# Fitting a nanobody to a DUF192 protein from Leptolinea

How does a small binder grip a surface where oily side chains lie among charged ones? This site on a DUF192 domain-containing protein from Leptolinea spreads phenylalanine, leucine and methionine across a helix and several loops, with arginine and glutamate close by.

Target: MRVVKITNLSNTSSIPLELGICSNFISRLRGLMFTQSIPMDGGHFFINPSEDRINSAIHMFFMEIDLAIIWLDSAGKVVDKIYANRWKTLAAPCKNARYIIETHPDRLREYNCGDVLEIKYE

Starting nanobody: QVQLVESGGGLVQPGGSLRLSCAASRSLSGFDALGWYRQAPGKERESVASHVVGLDDYYADSVKGRFTISRDNAKNTVYLQMNSLKPEDTAVYYCTTLNLKALLGSWGQGTQVTVSS

Backbone model:
């Protein structure tokens, strides 16, 4: 799985994320299902074909852990974020998004709407 | 919304079998994920079995080889066949369904399974 490094240019105290790239529907649907833990800097980076609200939806069905969800537009700006509860959450962002970050729930507070993230493909 | 109604639970002796049914209020043919989870008193929810489009069926290690998930699209029903039941299988069993692109996700009310002498 290819990876991406995410740096919050709007919060210099936030350590970067190292995320696995997911770019198809099956990988987005599976996500982190059945996973018992993730590292503090880990998770998935989902790439949609275009900016959209509904195609940027996430679910937590069959999830054993909670997650931080951060939605980005095509420019890498945070347009929405939520704390996603395991087993319960099914949500779309409040604005169109191109990218979805799923990461450790304790990282959520480091990101705010309007923050600009650097997306570095490796 | 999708309404889900579980049935088929009950009291059974160890080694016995039950088939749980989950009737859906709309067609399941377009749903991305279907499955079962359970919760025993004082314990957290745990995944039991799931069918996710494009993936092999999942079974928890504790039930693998004993439980089988299936569905009948003509009846809009998901099944859980439970064989060789053990006291540890005692729990409320819940059906769940997901259509991600339609933002449709549901849980049923649950059906009690009790395995005891």
């Amino acid at each position: 799985m290819r990876v991406v490094k995410i740096t919050n240019l709007s919060n210099t105290s936030s350590i970067p994320l190292e995320l696995g790239i997911c770019s198809n529907f099956i990988s987005r649907l599976r996500g982190l299902m059945f996973t018992q833990s993730i590292p503090m800097d880990g998770g998935h980076f989902f790439i949609n074909p275009s900016e959209d609200r509904i195609n940027s939806a996430i679910h937590m069905f069959f999830m054993e852990i909670d997650l931080a969800i951060i939605w980005l537009d095509s420019a890498g700006k945070v347009v929405d974020k939520i704390y996603a509860n395991r087993w319960k959450t099914l949500a779309a962002p409040c604005k169109n998004a191109r990218y979805i970050i799923e990461t450790h729930p304790d990282r959520l507070r480091e990101y705010n709407c309007g923050d600009v993230l650097e997306i570095k493909y490796e | 919304q999708v309404q889900l109604v579980e049935s088929g639970g009950g009291l059974v002796q160890p080694g016995g079998s039950l088939r749980l049914s989950c009737a859906a209020s709309r067609s399941l043919s377009g749903f991305d994920a279907l499955g079962w989870y359970r919760q025993a008193p004082g314990k957290e929810r745990e995944s039991v079995a799931s069918h996710v489009v494009g993936l092999d069926d999942y079974y928890a290690d504790s039930v693998k080889g004993r439980f089988t998930i299936s569905r009948d699209n003509a009846k809009n029903t998901v099944y859980l066949q439970m064989n060789s039941l053990k006291p540890e299988d005692t729990a409320v069993y819940y059906c769940t369904t997901l259509n991600l692109k339609a933002l449709l996700g549901s849980w049923g009310q649950g059906t009690q399974v009790t395995v005891s002498s």

Every structure and outcome here is computed, so each verdict comes from a model and not from an assay. Numbering runs sequentially along each chain, without an antibody scheme, and residues belong to the nanobody unless assigned to the target. Each mutant is built from, and compared with, the best design so far.

## CDR2 and the target helix

Tyr58 rests against target Phe34. Is predicted binding enhanced by Tyr58Met? Yes, greatly, and this becomes the best design so far. Met58 keeps target Phe34 and adds target Arg30 and Met33, while Ser47 gains a hydrogen bond to the backbone of target Phe62. A flexible, nonpolar chain probably follows this surface better than a rigid ring.

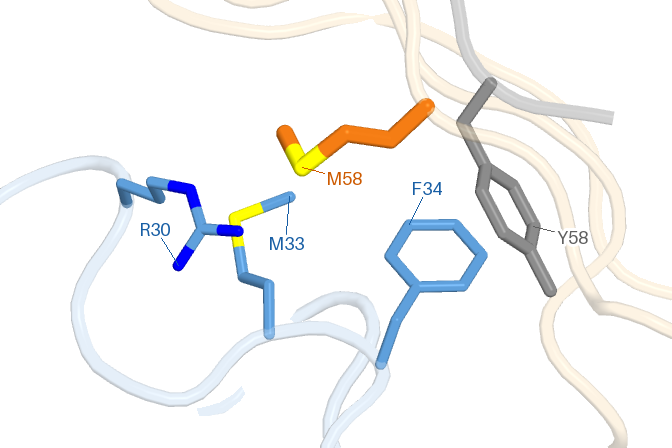
Tyr58Met beside target Arg30, Met33 and Phe34, with the old side chain gray, the new one orange and target residues blue. The close-ups each come from a single predicted structure, whose polar contacts are dashed; some don't hold up in repeat predictions, and the text doesn't count them.

Gly54 only grazes target Ile26. Is the nanobody predicted to bind worse after Gly54Asp? No, about the same, and the substitution is not kept. Aspartate also just brushes Ile26, which suggests a position at the rim.

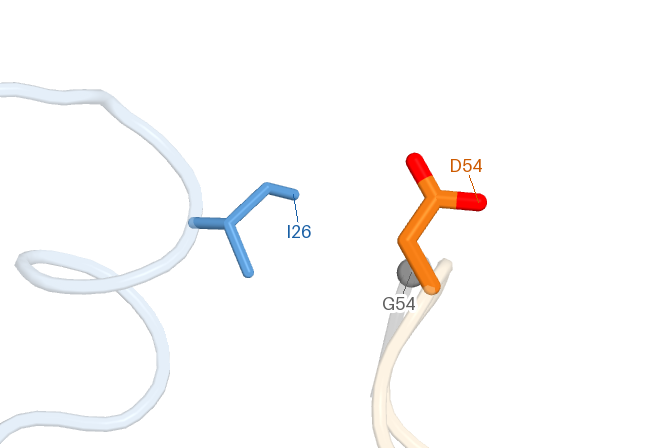
Gly54Asp near target Ile26.

## Along CDR3

Leu104 makes glancing contact with target Leu90. Would Leu104Glu be expected to bind better or worse? Far worse. The model cannot place this mutant reliably, and so slight an original contact does not explain why.

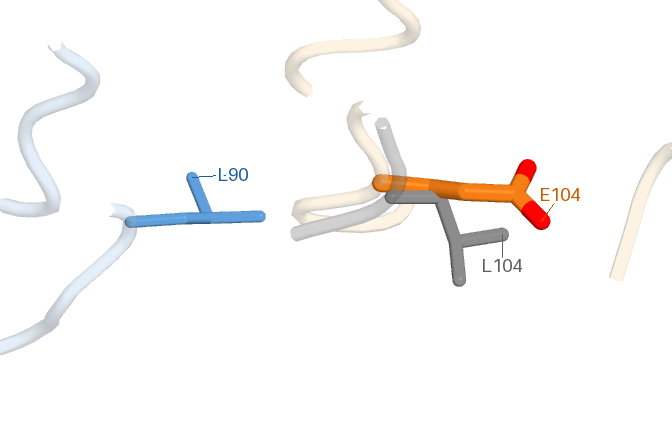
Leu104Glu near target Leu90.

Thr97 lies at the edge of target Phe61. Does Thr97Pro increase predicted binding, decrease it or leave it unchanged? It decreases it sharply. Pro97 has no steady contact, and the nanobody shifts: Tyr37 meets target Phe61 and Phe62, while Asp32, Ser50 and Val52 lose contacts. Proline may distort the base of CDR3.

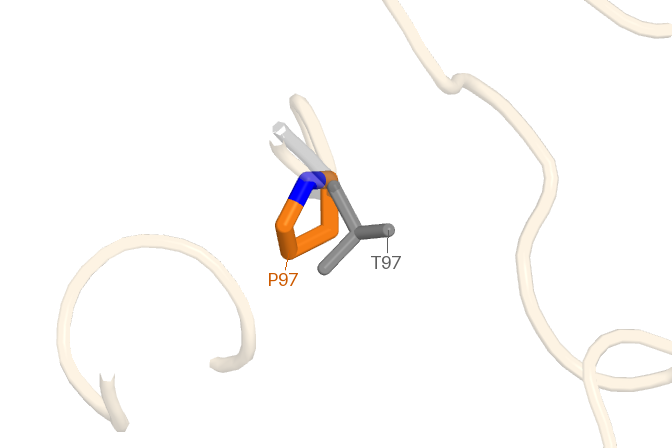
Thr97Pro in overlaid binders, with no target residue near enough to draw.

## Where CDR2 and CDR3 meet the nonpolar patch

Val52 touches target Leu29 and Met33, Val53 skims target Ile26 and Leu29, and Met58 spans target Arg30, Met33 and Phe34. True or false: Val52Phe + Val53Ser + Met58Glu changes predicted binding very little? False; it deteriorates badly, and no dependable pose emerges. Added bulk, lost nonpolar surface and new charge could each contribute.

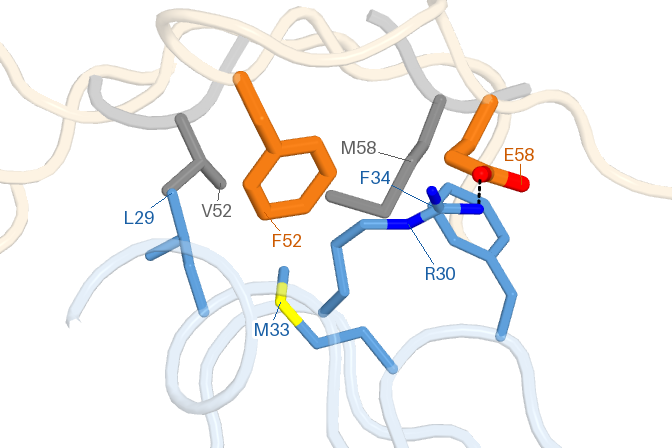
Val52Phe and Met58Glu with target Leu29, Arg30, Met33 and Phe34.

Val52 sits on target Leu29 and Met33, Leu100 reaches target Leu29, Ala57, Ile58 and His59, and Gly105 grazes target Phe61 and Leu90. Should we expect Val52Pro + Leu100Val + Gly105Ile to leave binding intact or change it? Change it, much for the worse. Ile105 settles against Phe61 and Leu90, but Pro52 loses Met33 and Val100 holds nothing steadily. Valine may be too short here, though it cannot be singled out.

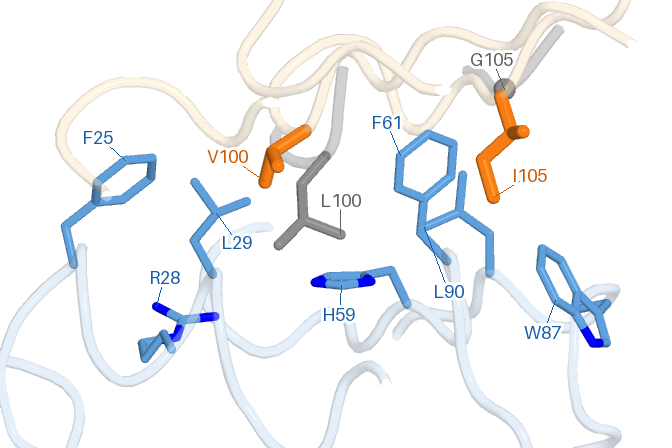
Leu100Val and Gly105Ile with target Phe25, Leu29, His59, Phe61 and Leu90.

Gly105 lies just within reach of target Phe61 and Leu90. Does Gly105Ser alone enhance predicted binding? No, it is greatly diminished. Ser105 contacts Phe61, while Leu98 loses that ring. Even a small side chain may disturb how the loop lies.

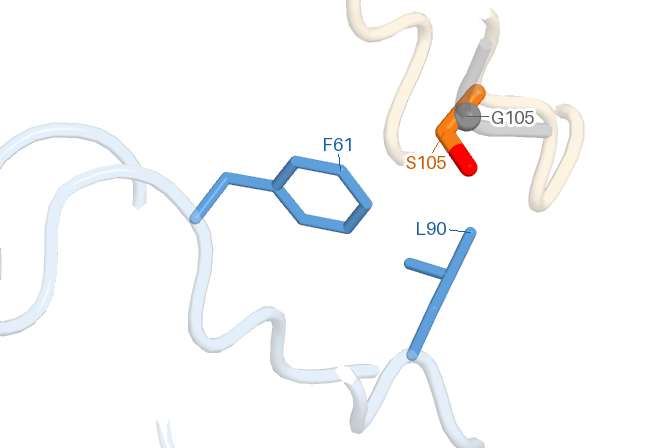
Gly105Ser near target Phe61 and Leu90.

Met58 covers target Arg30, Met33 and Phe34. Does Met58Asp make a worse binder in the model? Yes, far worse. Asp58 forms a salt bridge with Arg30 and still touches Phe34, but loses Met33. The ion pair apparently cannot repay the lost nonpolar contact and the cost of stripping water from a carboxylate.

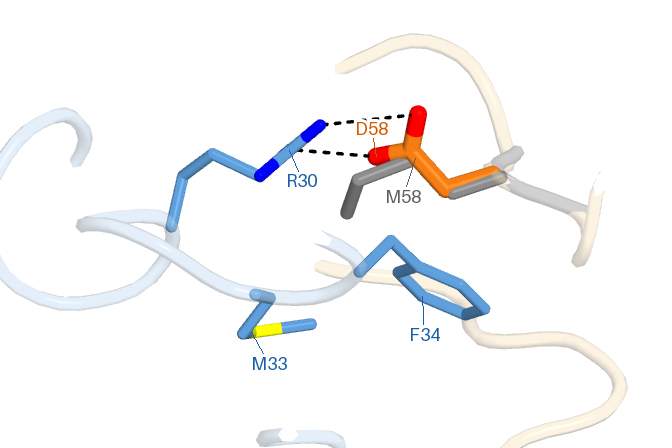
Met58Asp with target Arg30, Met33 and Phe34.

Leu100 nestles among target Leu29, Ala57, Ile58 and His59. Leu103 meets target Leu90 and Ala91, and Leu104 brushes that same leucine. Is Leu100Ser + Leu103Phe + Leu104Asn predicted to bind better or worse? Much worse, with no trustworthy pose. Losing the broad contact of Leu100 is a plausible cause, but the substitutions are not separated.

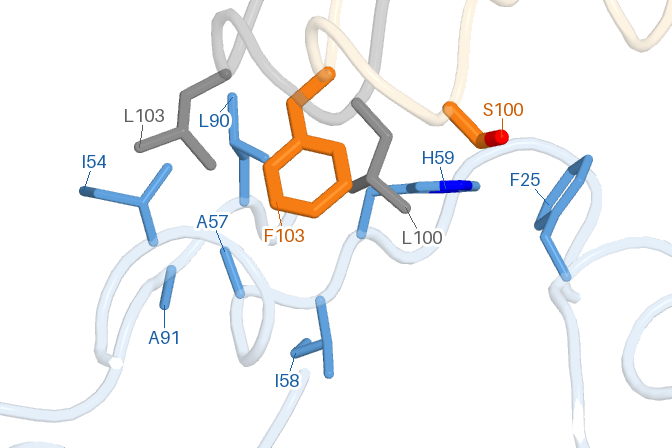
Leu100Ser and Leu103Phe with target Phe25, Ile54, Ala57, His59, Leu90 and Ala91.

## CDR1 and the neighboring loops

Ala33 has no steady partner, Lys101 leans on target Phe25, and Leu104 grazes target Leu90. Is predicted binding increased, decreased or unchanged by Ala33Leu + Lys101Arg + Leu104Glu? Increased, and all three carry forward in the best design so far. Leu33 reaches target Met33 and Phe62, Arg101 stays on Phe25 and Leu100 joins it, although Ser47 loses some hydrogen bonding. Leu33 may fill a nonpolar gap, but no mutant isolates it. Glu104, so damaging alone, still only skims Leu90, and the contacts do not reveal why it is now tolerated.

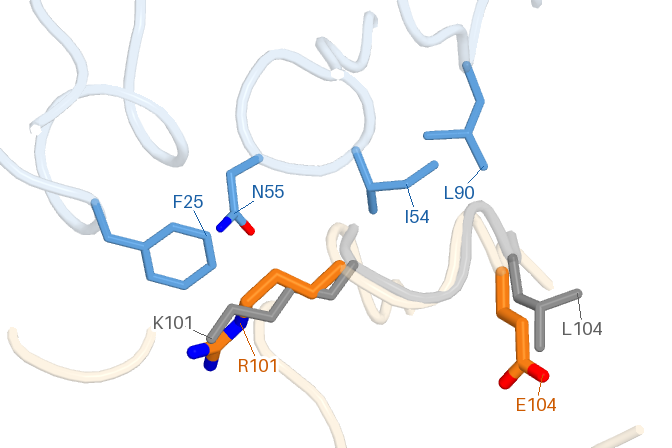
Lys101Arg and Leu104Glu with target Phe25, Ile54, Asn55 and Leu90.

Ser29 has no lasting contact, Met58 lies across target Arg30, Met33 and Phe34, and Leu103 touches target Leu90. Is it true that Ser29Thr + Met58Glu + Leu103Phe hardly changes predicted binding? No, it deteriorates. Thr29 stays free, and Phe103 adds target Ala57, Ala91 and Ala92. Glu58 pairs with Arg30 but gives up Met33, echoing aspartate and making it a likely suspect.

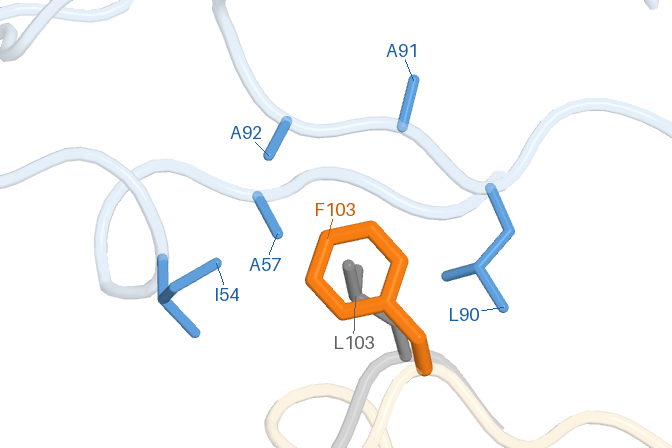
Leu103Phe with target Ile54, Ala57, Leu90, Ala91 and Ala92.

## The CDR2 turn and the CDR3 leucines

Gly54 skims target Ile26, Asp56 has no regular partner, and Leu103 rests on target Leu90. Should we expect Gly54Asp + Asp56Glu + Leu103Ile to preserve binding or change it? Preserve it, and the best design so far stands. Neither acid engages the target steadily, while Ile103 keeps Leu90 and adds target Ile54 and Ala57. Extra contacts need not improve a prediction.

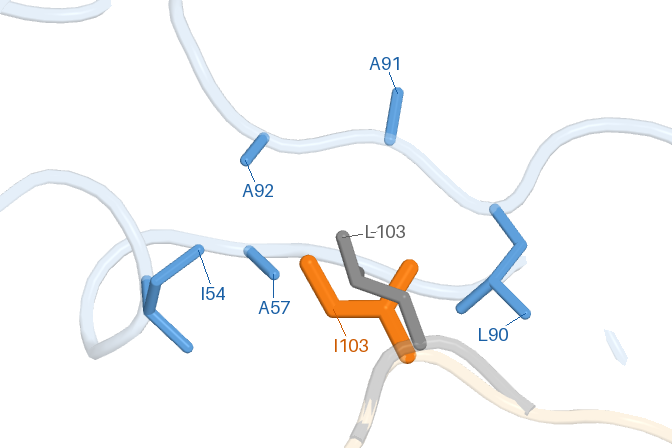
Leu103Ile with target Ile54, Ala57, Leu90, Ala91 and Ala92.

Gly54 still just reaches target Ile26. Does Gly54Asp alone enhance predicted binding in this newer background? No, it is essentially unaltered and is not kept. Asp54 makes no lasting contact and probably faces water.

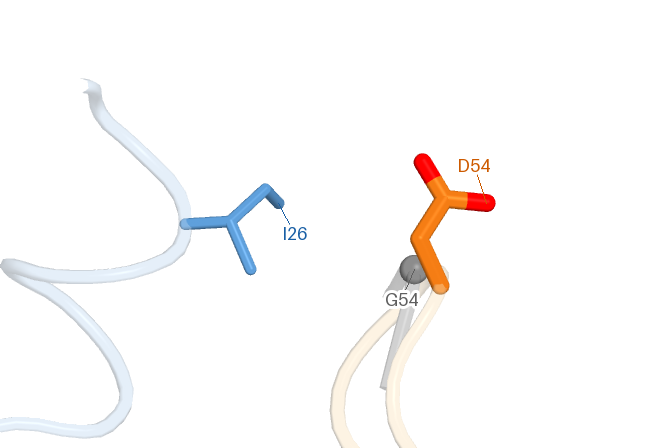
Gly54Asp near target Ile26.

Leu100 now touches target Phe25, Leu29, Ala57, Ile58 and His59, while Leu103 contacts target Leu90 and Glu104 grazes it. Is the modelled binding worse after Leu100Phe + Leu103Ile + Glu104Gln? Yes, far worse, and the pose becomes uncertain. Ile103 was tolerated earlier, so suspicion falls on a ring crowding position 100, or on Gln104.

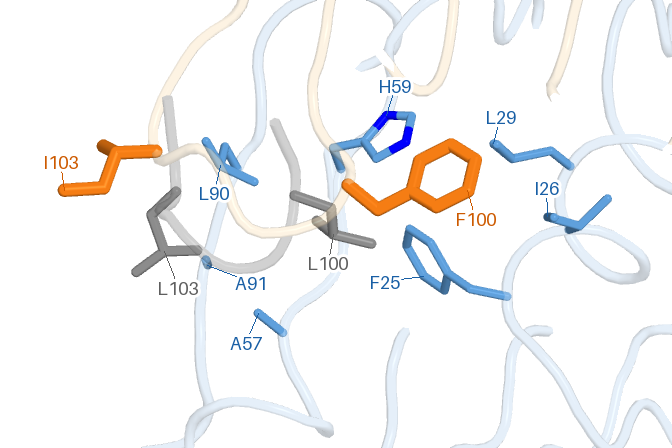
Leu100Phe and Leu103Ile with target Phe25, Leu29, Ala57, His59 and Leu90.

Leu33 meets target Met33 and Phe62, Tyr59 brushes target Phe34, and Leu103 lies on target Leu90. Would Leu33Gly + Tyr59Ile + Leu103Ala be expected to bind better or worse? Far worse, and the model settles on no convincing complex. Trimming both leucines probably removes useful nonpolar surface, though Ile59 may share the blame.

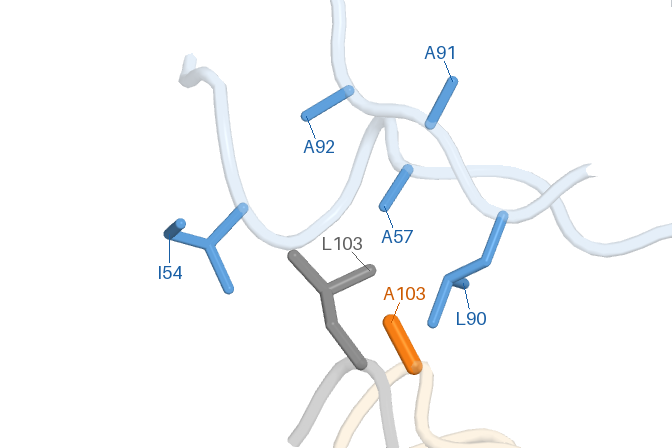
Leu103Ala with target Ile54, Ala57, Leu90, Ala91 and Ala92.

## Around target Phe61 and the rim

Gly105 lightly contacts target Phe61 and Leu90. Does Gly105Asp raise predicted binding, lower it or leave it alone? It lowers it. Asp105 presses against both, setting a charge beside nonpolar groups. Since serine also hurts, the loop may need glycine's small size or backbone freedom.

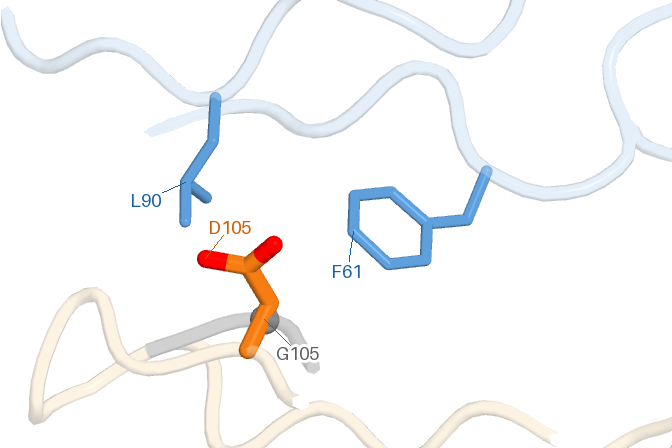
Gly105Asp near target Phe61 and Leu90.

Asp56 has no steady hold on the target. True or false: Asp56Glu changes predicted binding very little? True, and the best design so far stays. Glu56 finds no partner either, as might be expected of an exposed position.

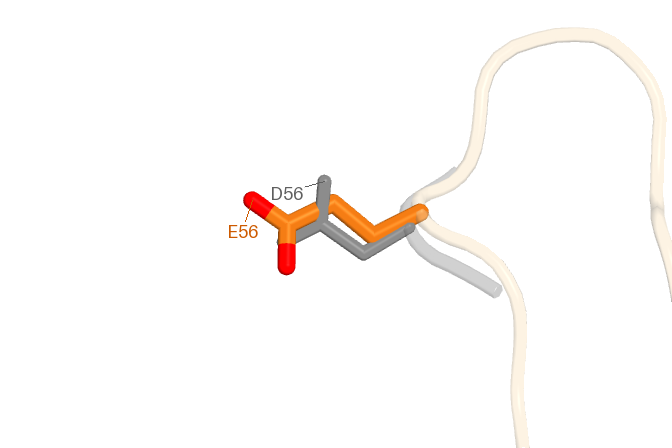
Asp56Glu, with no target residue near enough to draw.

Leu98 sits against target His59, Phe61 and Leu90. Should we expect Leu98Pro to leave binding intact or change it? Change it, for the worse. Pro98 retains only Phe61, and Val52 loses target Leu29 and Met33. Proline's short reach and constrained backbone probably loosen the fit beyond CDR3.

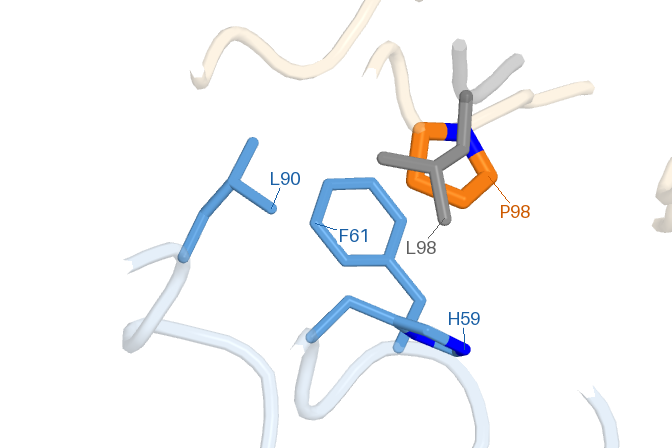
Leu98Pro with target His59, Phe61 and Leu90.

Leu98 contacts target His59, Phe61 and Leu90, Arg101 lies on target Phe25, and Leu103 also meets Leu90. Is predicted binding enhanced by Leu98Ile + Arg101Asn + Leu103Arg? No, it is greatly diminished, with no reliable placement. Arginine may suit the nonpolar surroundings of position 103 poorly, but any of the substitutions could be responsible.

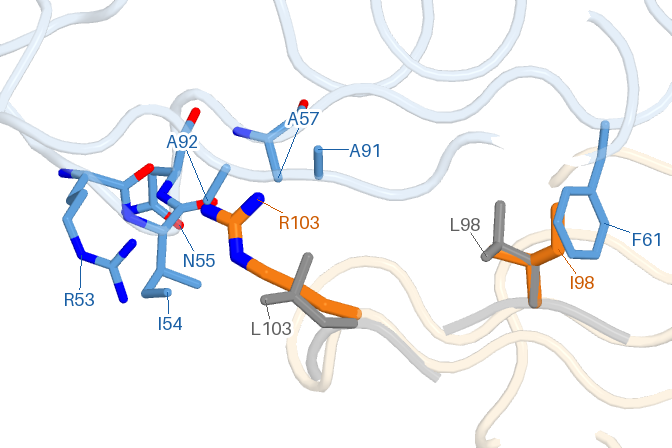
Leu103Arg and Leu98Ile overlaid on the earlier pose, with target Arg53, Ile54, Ala57, Phe61 and Ala91.

## What this target wants

The best design overall carries Ala33Leu + Tyr58Met + Lys101Arg + Leu104Glu. It is predicted to bind far better than the starting nanobody, with moderate confidence in the modelled interface.

Final nanobody: QVQLVESGGGLVQPGGSLRLSCAASRSLSGFDLLGWYRQAPGKERESVASHVVGLDDMYADSVKGRFTISRDNAKNTVYLQMNSLKPEDTAVYYCTTLNLRALEGSWGQGTQVTVSS

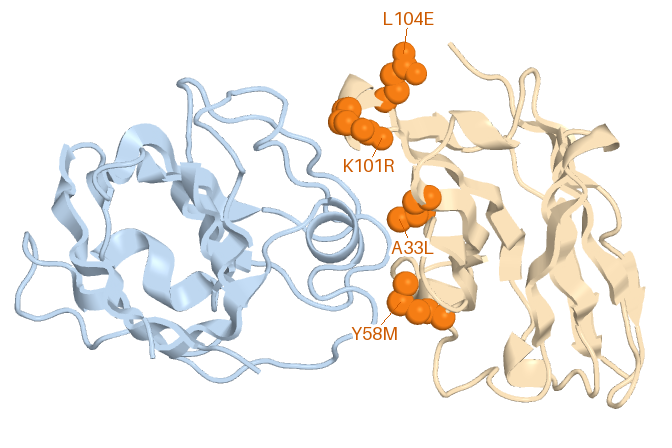
The whole complex, with the target pale blue, the nanobody pale orange and side chains that differ from the start as orange spheres.

The predictions favor nonpolar side chains of fitting size. The clearest case is Met58, spanning target Arg30, Met33 and Phe34. They also favor keeping Leu98 against target His59, Phe61 and Leu90 and, on evidence from combined substitutions only, Leu33 against target Met33 and Phe62, Val52 against target Leu29 and Met33, and Leu100 between target Phe25 and His59. Position 103 accepts leucine or isoleucine, and Arg101 lays a long side chain on target Phe25. In the framework, Tyr37 and Arg45 meet target Trp87 and Glu44 pairs with target Arg86, though none of these was varied.

The predictions argue against an acid at 58, even with a salt bridge, against proline at 97 or 98, and against replacing Gly105. Positions 54 and 56 tolerate the acids tried without gain. Glu104 is tolerated only alongside Leu33 and Arg101 in these mutants, so the predictions favor keeping that trio together.